The target is single-stranded DNA-binding protein from the Terrabacteria group.

Target sequence: MMNEVVLVGRLTKDPEVVTTENNKKRALITLAVPRKFKNVDGIYETDFIRIVLWNVIALNTKEYCKSGDLLGVKGRIQINSYKDSEENTHYSTDIIAEKITFLTSKKANDVQETIEEEE

Starting minibinder sequence: DEEAAIEALLLALTLESDEETFVAEEGNIRVYRVRRGDNSFLFVYVYDDGDEVATFVYPEKVTADDALNDVRRMVRRRR

Backbone model:
Amino acid sequence: MMNEVVLVGRLTKDPEVVTTENNKKRALITLAVPRKFKNVDGIYETDFIRIVLWNVIALNTKEYCKSGDLLGVKGRIQINSYKDSEENTHYSTDIIAEKITFLTSKKANDVQETIEEEE
Amino acid sequence: DEEAAIEALLLALTLESDEETFVAEEGNIRVYRVRRGDNSFLFVYVYDDGDEVATFVYPEKVTADDALNDVRRMVRRRR
């Protein structure tokens, strides 16, 4: 059996980490992922894909990424359900990150000098 | 460029490498040289309690010591 999602895209905004009731760290990020095929107007549309990050993955992503950064995500699809006050069942689909790959070489060099001066 | 960066990220996530060679280790950080075709990258893996939780890819040639120091600094910086 397999449940795997692989995405490469750009962060739309700086990650923000919150602490849940169970004392877990969580971040919710959105990647802009251009489609590899054109629409009827000849344009490559972009998907904005929401991803849930937990614990150290959330903390690392907040620390190492900012809006506009290119990164890779490997994760799983998770279906959640709840019942409303009328006993109707509702479903949601989440992408849960399991591994994130960061780019560091040229970006780290350009930013390092500036960061060190400000400390 | 961006295409090379995307390919390096895909190699780290999904693509089969031709060869992966262990280079260095410090604490919970491990460095490998990863080849596919004519391309060679340094991948720096960060582990937490035995689980791989981050990977850093250097799409340009750098030394293993520089990559290790760079990632170590990023991991230790105030969180």

All structures here are predicted, and every verdict on binding is computed from them rather than measured.

The first mutant changes binder Asp48 to Lys and Phe56 to Ala. Asp48, in strand 3, rests against target Val56, while Phe56, in strand 4, lies against target Tyr64, Phe102 and Thr104. The predicted effect is negative, leaving the starting design as the current lead. No reliable complex is modelled. Removing a large ring from an aromatic patch is a plausible cause, though the charge reversal at position 48 may contribute.

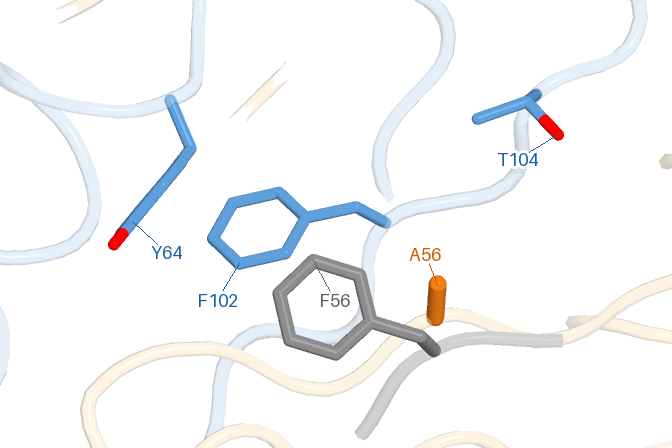
Binder Phe56 to Ala is shown with target Tyr64, Phe102 and Thr104, with the old side chain gray, the new one orange and target residues blue. Throughout, dashed lines are the polar contacts of just the one model drawn; the discussion ignores those that don't recur across predictions.

Binder Leu9 to Pro alters a helix 1 residue that nestles among target Val8, Leu70, Leu71, Thr101 and Leu103. The mutant comes out behind in the prediction, and its placement on the target is uncertain. Proline lacks the backbone NH that a helix uses for hydrogen bonding and has less reach than leucine, so it probably both distorts the helix and underfills this hydrophobic site.

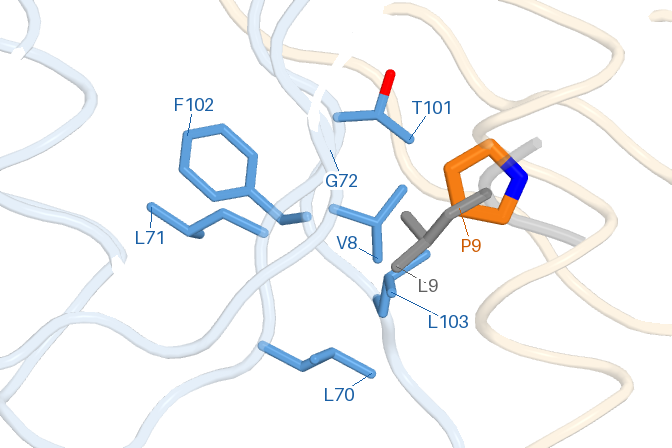
Binder Leu9 to Pro is shown among target residues including Val8, Leu70, Leu71, Thr101 and Leu103.

In strand 4, binder Val57 to Ala changes a residue whose backbone hydrogen-bonds to that of target Phe102. The calculation favors this mutant, which becomes the current lead. Ala57 keeps the bond and also pairs with the backbone of target Thr104. Binder Val53, Thr55 and Pro59 gain contacts with target Asn60, Lys99 and Leu103, respectively. Binder Asp48 and Glu52 lose packing against target Val56 and Lys99, and binder Thr55 loses its backbone bond to target Ile100. Although valine generally suits strands better, the smaller side chain may let this end of the strand settle closer to the target.

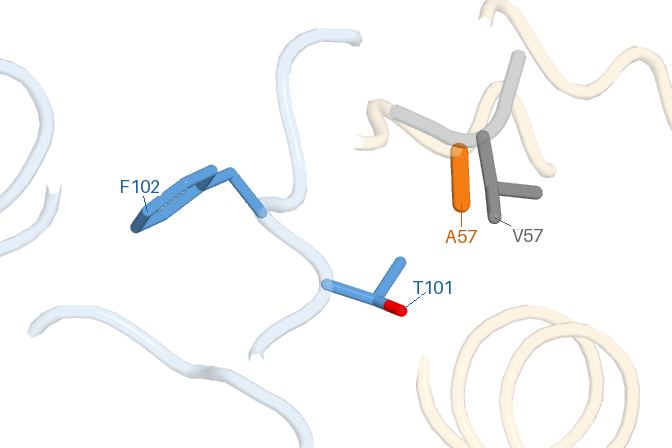
Binder Val57 to Ala is shown beside target Thr101 and Phe102.

Binder Thr55 to Ala trims a strand 4 residue that touches target Lys99 and Thr101 and pairs with the backbone of target Phe102. The predicted effect is strongly negative, and the change is dropped. No dependable bound arrangement emerges. This particular sequence may rely on threonine's packing or its preference for strands, since alanine could make the same backbone bond.

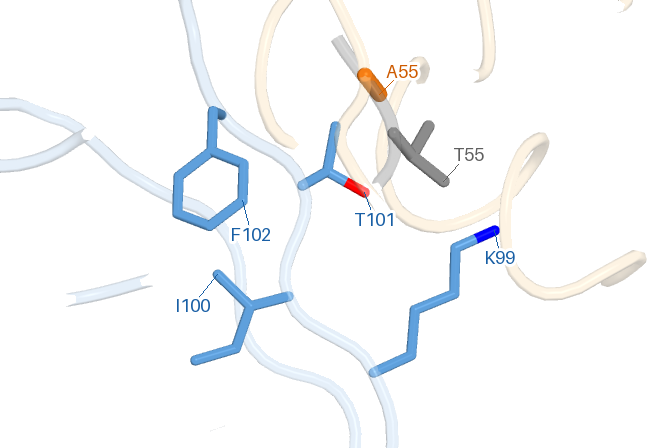
Binder Thr55 to Ala is laid onto the current lead's pose beside target Lys99, Ile100, Thr101 and Phe102.

The next mutant combines binder Leu10 to Phe, Glu52 to Pro and Thr55 to Ser. Leu10, in helix 1, touches target Val8; in strand 4, Glu52 forms a salt bridge with target Lys99, and Thr55 meets target Lys99, Thr101 and Phe102. The prediction is about level, so the current lead stays. Phe10 contacts target Val6, Pro52 only grazes target Glu98 and Lys99, and Ser55 hydrogen-bonds to target Thr101 and the backbones of Ile100 and Phe102. These contacts may offset the loss of the salt bridge and of contacts made by binder Tyr58, Pro59 and Met74.

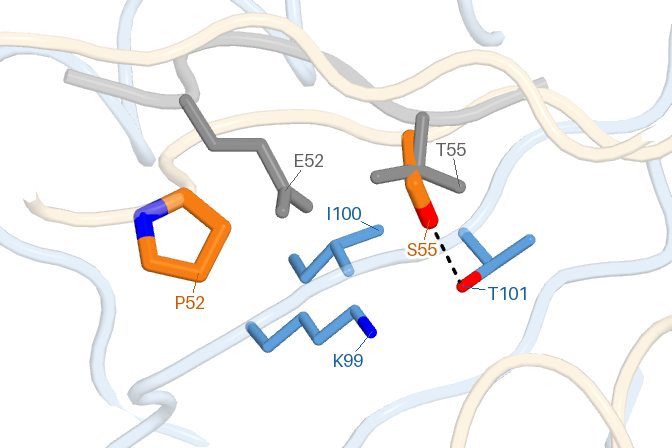
Binder Thr55 to Ser and Glu52 to Pro are shown with target Lys99, Ile100 and Thr101.

Binder Ala5 to Lys is paired with Arg79 to Met. Ala5, in helix 1, sits against target Leu103, while the terminal Arg79 has no lasting target contact. The pair is disfavored by the calculation. Lys5 still touches target Leu103, and Met79 remains free. Binder Asp70 gains a salt bridge to target Lys106, but binder Arg73 now lies near that same positive charge. Binder Thr55 loses its contact with target Lys99, and binder Phe56 and Tyr58 lose interactions with target Thr104, so a loosened strand 4 may be responsible.

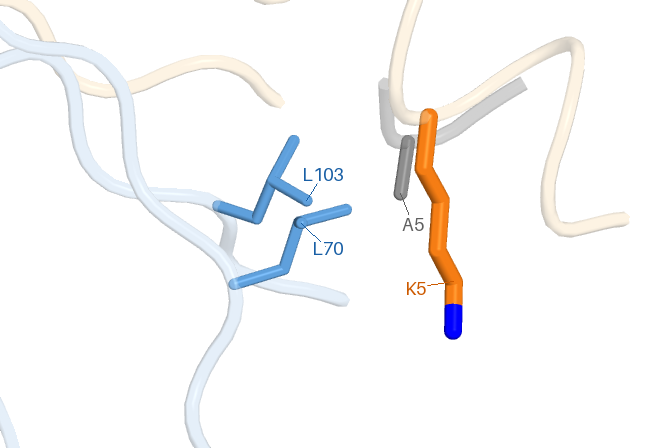
Binder Ala5 to Lys is shown near target Leu70 and Leu103.

Binder Val62 to Ile enlarges a loop residue that makes no consistent contact with the target. The predicted effect is neutral, and valine is retained. Ile62 does not engage the target either, which probably explains the result. Elsewhere, binder Arg78 gains a hydrogen bond with target Glu63, while some contacts with target Thr104 and Ser105 disappear.

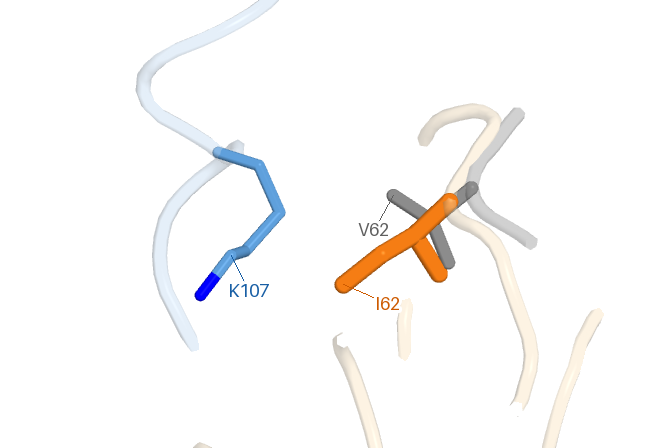
Binder Val62 to Ile is shown with target Lys107.

Binder Tyr58 to Arg replaces a strand 4 residue that both leans on and hydrogen-bonds to target Thr104. This mutant comes out far behind in the prediction, with no trustworthy position on the target. Arginine likely cannot reproduce the ring's flat packing surface, and its charge may be unwelcome near the lysines that follow target Thr104.

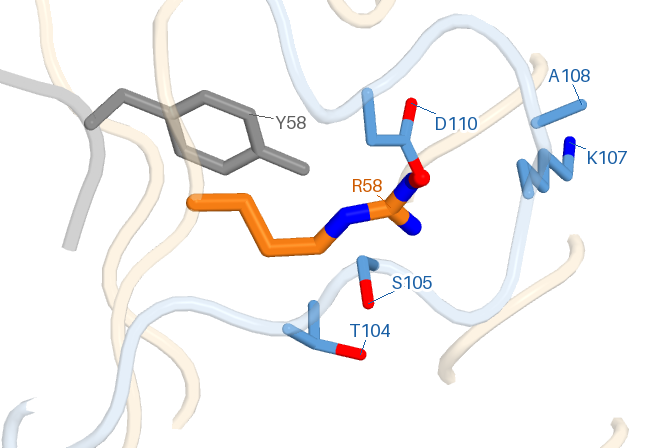
Binder Tyr58 to Arg is shown with target Thr104, Ser105, Lys107, Ala108 and Asp110.

Also in strand 4, binder Ala54 to Val enlarges a side chain that only brushes target Asn60, Tyr64 and Phe102. The calculation strongly disfavors it and yields no convincing complex. Light contact need not mean spare room: a branched side chain here may hold the binder strand too far from the target for their backbones to pair.

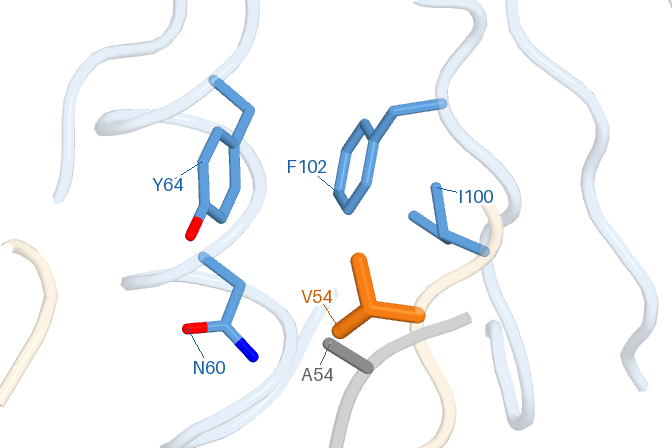
Binder Ala54 to Val is shown among target Asn60, Tyr64, Ile100 and Phe102.

Binder Thr14 to Asp changes a helix 1 residue that rests on target Val6. Its predicted effect is strongly negative. The new contacts cannot be read with confidence, but a carboxylate is costly to strip of water, and the nonpolar valine probably offers nothing in return.

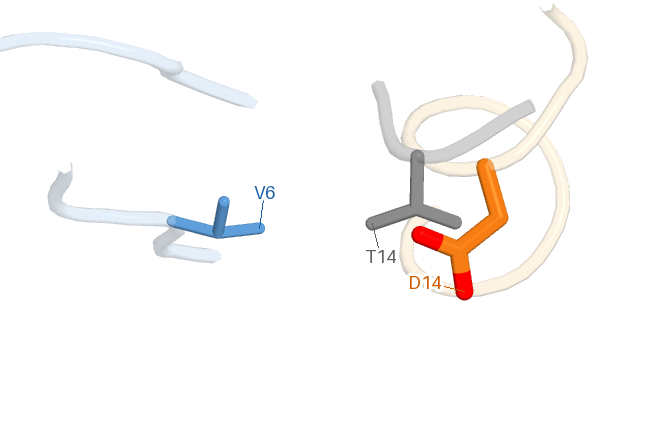
Binder Thr14 to Asp is laid onto the current lead's pose next to target Val6.

Another helix 1 mutant changes binder Ile6 to Thr, Leu10 to Thr and Ala12 to Ser. Ile6 and Leu10 both contact target Val8; Ala12 touches target Thr101 and has a backbone hydrogen bond with target Lys99. The mutant comes out far ahead in the prediction and becomes the current lead. Ser12 hydrogen-bonds to target Thr101 while still lying against it, and both threonines merely skim target Val8. Binder Thr55, Pro59 and Met74 each lose some packing. The serine hydroxyl may secure the helix, and less bulk at positions 6 and 10 may help it settle, but no single change can be credited.

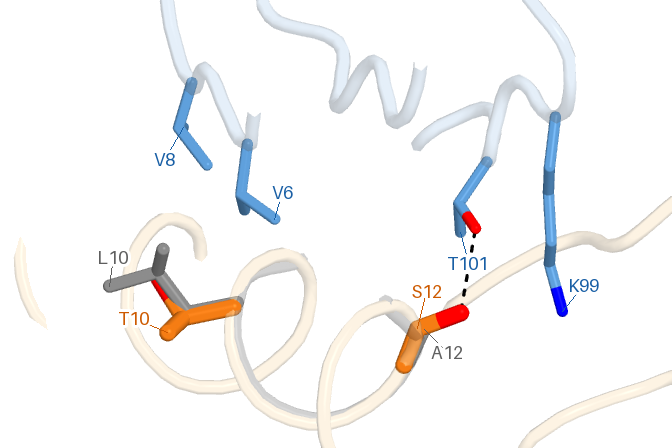
Binder Ala12 to Ser and Leu10 to Thr are shown with target Val6, Val8, Lys99 and Thr101.

Binder Val53 to Asn comes with Arg73 to Ser. Val53, in strand 4, has a backbone hydrogen bond with target Asn60, and Arg73, in helix 2, has no regular target partner. The calculation shows no real preference, so neither change is kept. Asn53 retains the backbone bond and adds further hydrogen bonding to target Asn60, while Ser73 stays out of contact. The added bonding may do little more than replace bonds to water.

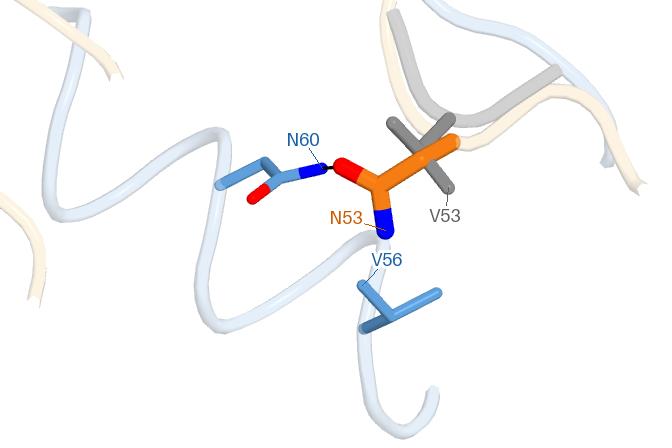
Binder Val53 to Asn is shown beside target Val56 and Asn60.

Next, binder Glu20 to Met is combined with Thr55 to Ala. Glu20 is a loop residue without a persistent target contact; Thr55 now touches target Lys99 and pairs with the backbone of target Phe102. The predicted effect is positive, and both changes enter the current lead. Ala55 keeps the backbone bond and meets target Thr101, while Met20 stays off the interface. Binder Leu13 gains packing against target Lys74 and Thr101, and binder Thr14 against target Val6. Thr55 to Ala alone is strongly disfavored in the earlier sequence, so context seems to matter. Alanine may fit better alongside the altered helix 1, though a contribution from Met20 cannot be excluded.

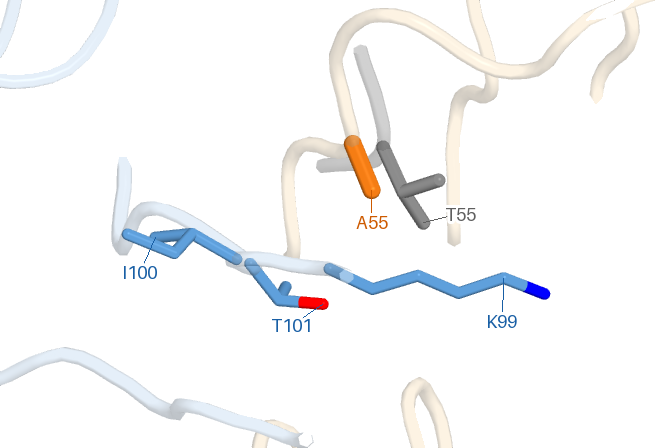
Binder Thr55 to Ala is shown with target Lys99, Ile100 and Thr101.

Binder Lys61 to Gly removes a loop side chain that has no stable contact with the target. The mutant comes out about even in the prediction, and the current lead stands. Gly61 makes only glancing contact with target Lys107, suggesting that this position contributes little to the interface.

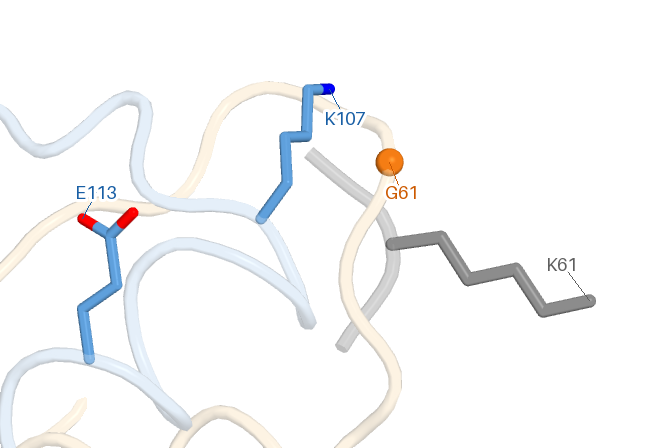
Binder Lys61 to Gly is shown with target Lys107 and Glu113.

Binder Asn39 to Arg accompanies two reversions, Ala55 to Thr and Ala57 to Val. Asn39, in strand 3, has no sustained target contact. Ala55 touches target Thr101, both alanines pair with the backbone of target Phe102, and Ala57 also pairs with target Thr104. The combination is strongly disfavored by the calculation. Thr55 and Val57 preserve those contacts, and Arg39 finds no partner. Binder Ser12 gains a backbone bond with target Lys99, but binder Ser12, Leu13 and Thr14 lose packing against target Thr101, Lys74 and Val6, respectively. The bulkier strand may be nudging helix 1 away, although Arg39 could also play a part.

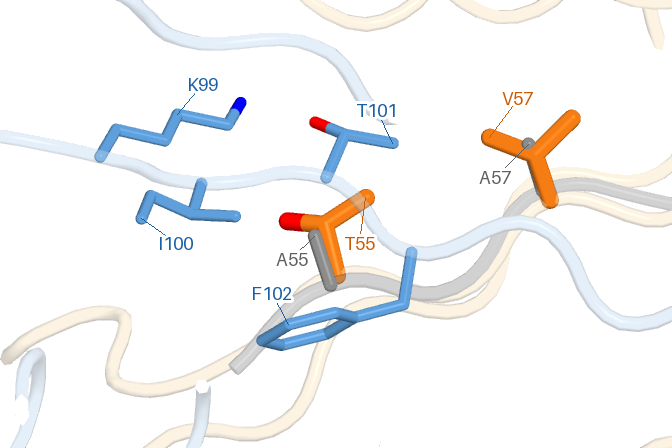
Binder Ala57 to Val and Ala55 to Thr are shown along target Lys99, Ile100, Thr101 and Phe102.

A further mutant changes binder Leu9 to Glu, Ser12 to Val and Lys61 to Trp. In helix 1, Leu9 fills the site around target Val8, Leu70 and Leu103, and Ser12 hydrogen-bonds to target Thr101; Lys61 remains unengaged in its loop. The predicted effect is strongly negative, and the binder cannot be placed reliably. Burying a charge at position 9 is a likely cause, perhaps compounded by losing the serine hydroxyl, but the changes are not separated.

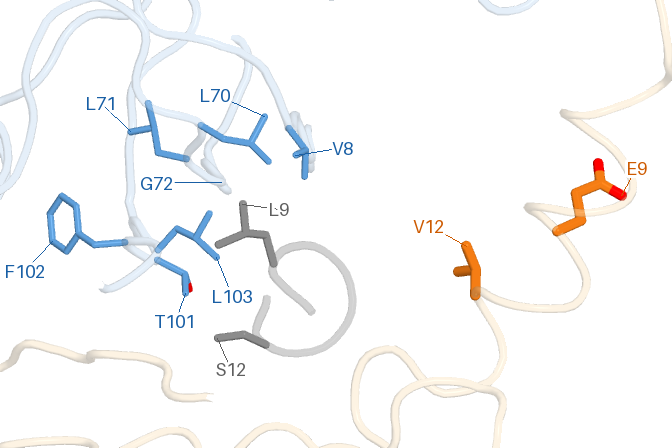
Binder Leu9 to Glu and Ser12 to Val are laid onto the current lead's pose near target Val8, Leu70, Thr101 and Leu103.

Binder Glu52 to Ser, Phe56 to Val and Glu60 to Ile are made together. In strand 4, Glu52 forms a salt bridge with target Lys99, and Phe56 lies against target Tyr64 and Phe102; the loop residue Glu60 has no settled target contact. The mutant falls far behind in the prediction and lacks a well-defined binding mode. An earlier mutant loses the salt bridge with little net effect, whereas both mutants lacking the Phe56 ring are disfavored. That points to lost aromatic packing, without isolating it.

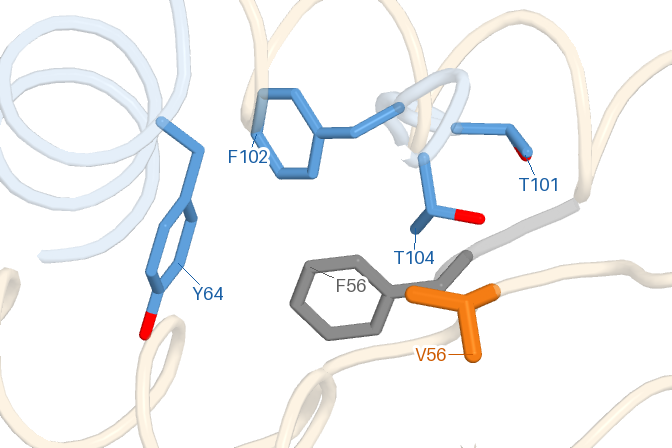
Binder Phe56 to Val is laid onto the current lead's pose with target Tyr64, Thr101, Phe102 and Thr104.

Binder Leu9 to His and Leu13 to His, in helix 1, are joined by Val53 to Thr in strand 4. Leu9 occupies its hydrophobic site, and Leu13 spans target Val6, Gly72, Val73, Lys74, Lys99 and Thr101. Val53 touches target Val56 and has a backbone bond with target Asn60. The calculation strongly disfavors this mutant, leaving its contacts unresolved. Each change adds polarity where a nonpolar side chain meets the target, and rigid histidine rings probably fit the leucine sites poorly.

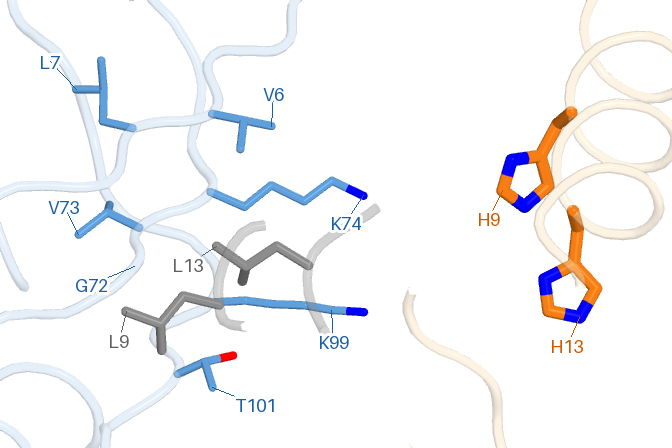
Binder Leu9 to His and Leu13 to His are laid onto the current lead's pose near target Val6, Gly72, Val73, Lys74, Lys99 and Thr101.

The best design overall carries Ile6 to Thr, Leu10 to Thr, Ala12 to Ser, Glu20 to Met, Thr55 to Ala and Val57 to Ala. It comes out far ahead of the starting design in the prediction, and its interface is modelled with confidence.

Final minibinder sequence: DEEAATEALTLSLTLESDEMTFVAEEGNIRVYRVRRGDNSFLFVYVYDDGDEVAAFAYPEKVTADDALNDVRRMVRRRR

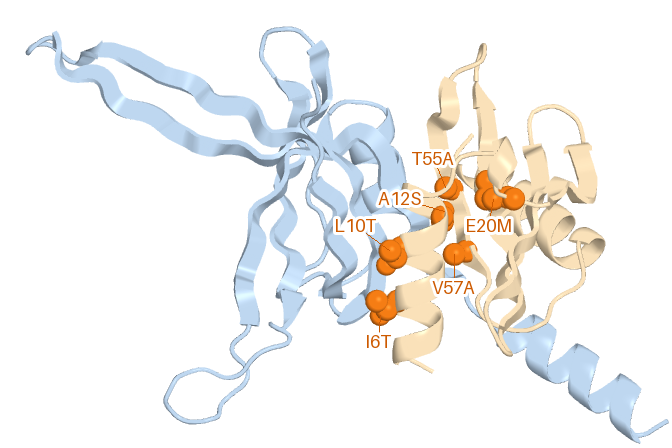
The whole final complex is shown with the target pale blue, the binder pale orange and the side chains that differ from the start as orange spheres.

Against this target, the predictions favor a binder that pairs a strand with the backbone of target Phe102 and Thr104 and lays a helix across the neighboring hydrophobic surface. On the helix, they favor leucines at binder positions 9 and 13 and an uncharged residue such as Thr14 against target Val6. A small hydroxyl-bearing residue at binder position 12, able to reach target Thr101, is favored in combination with threonines at 6 and 10.

On the binder strand, the predictions favor aromatic rings at 56, against target Tyr64 and Phe102, and at 58, against target Thr104. They prefer small side chains at 54 and 57, while alanine at 55 is favored only alongside the altered helix and Met20. Extra hydrogen bonding at 53 and the single loop changes at 61 and 62 bring no predicted gain. The calculations suggest avoiding proline at 9, charged or polar replacements for the two leucines, a negative charge at 14, loss of either aromatic ring, and added bulk where the strand runs closest to the target.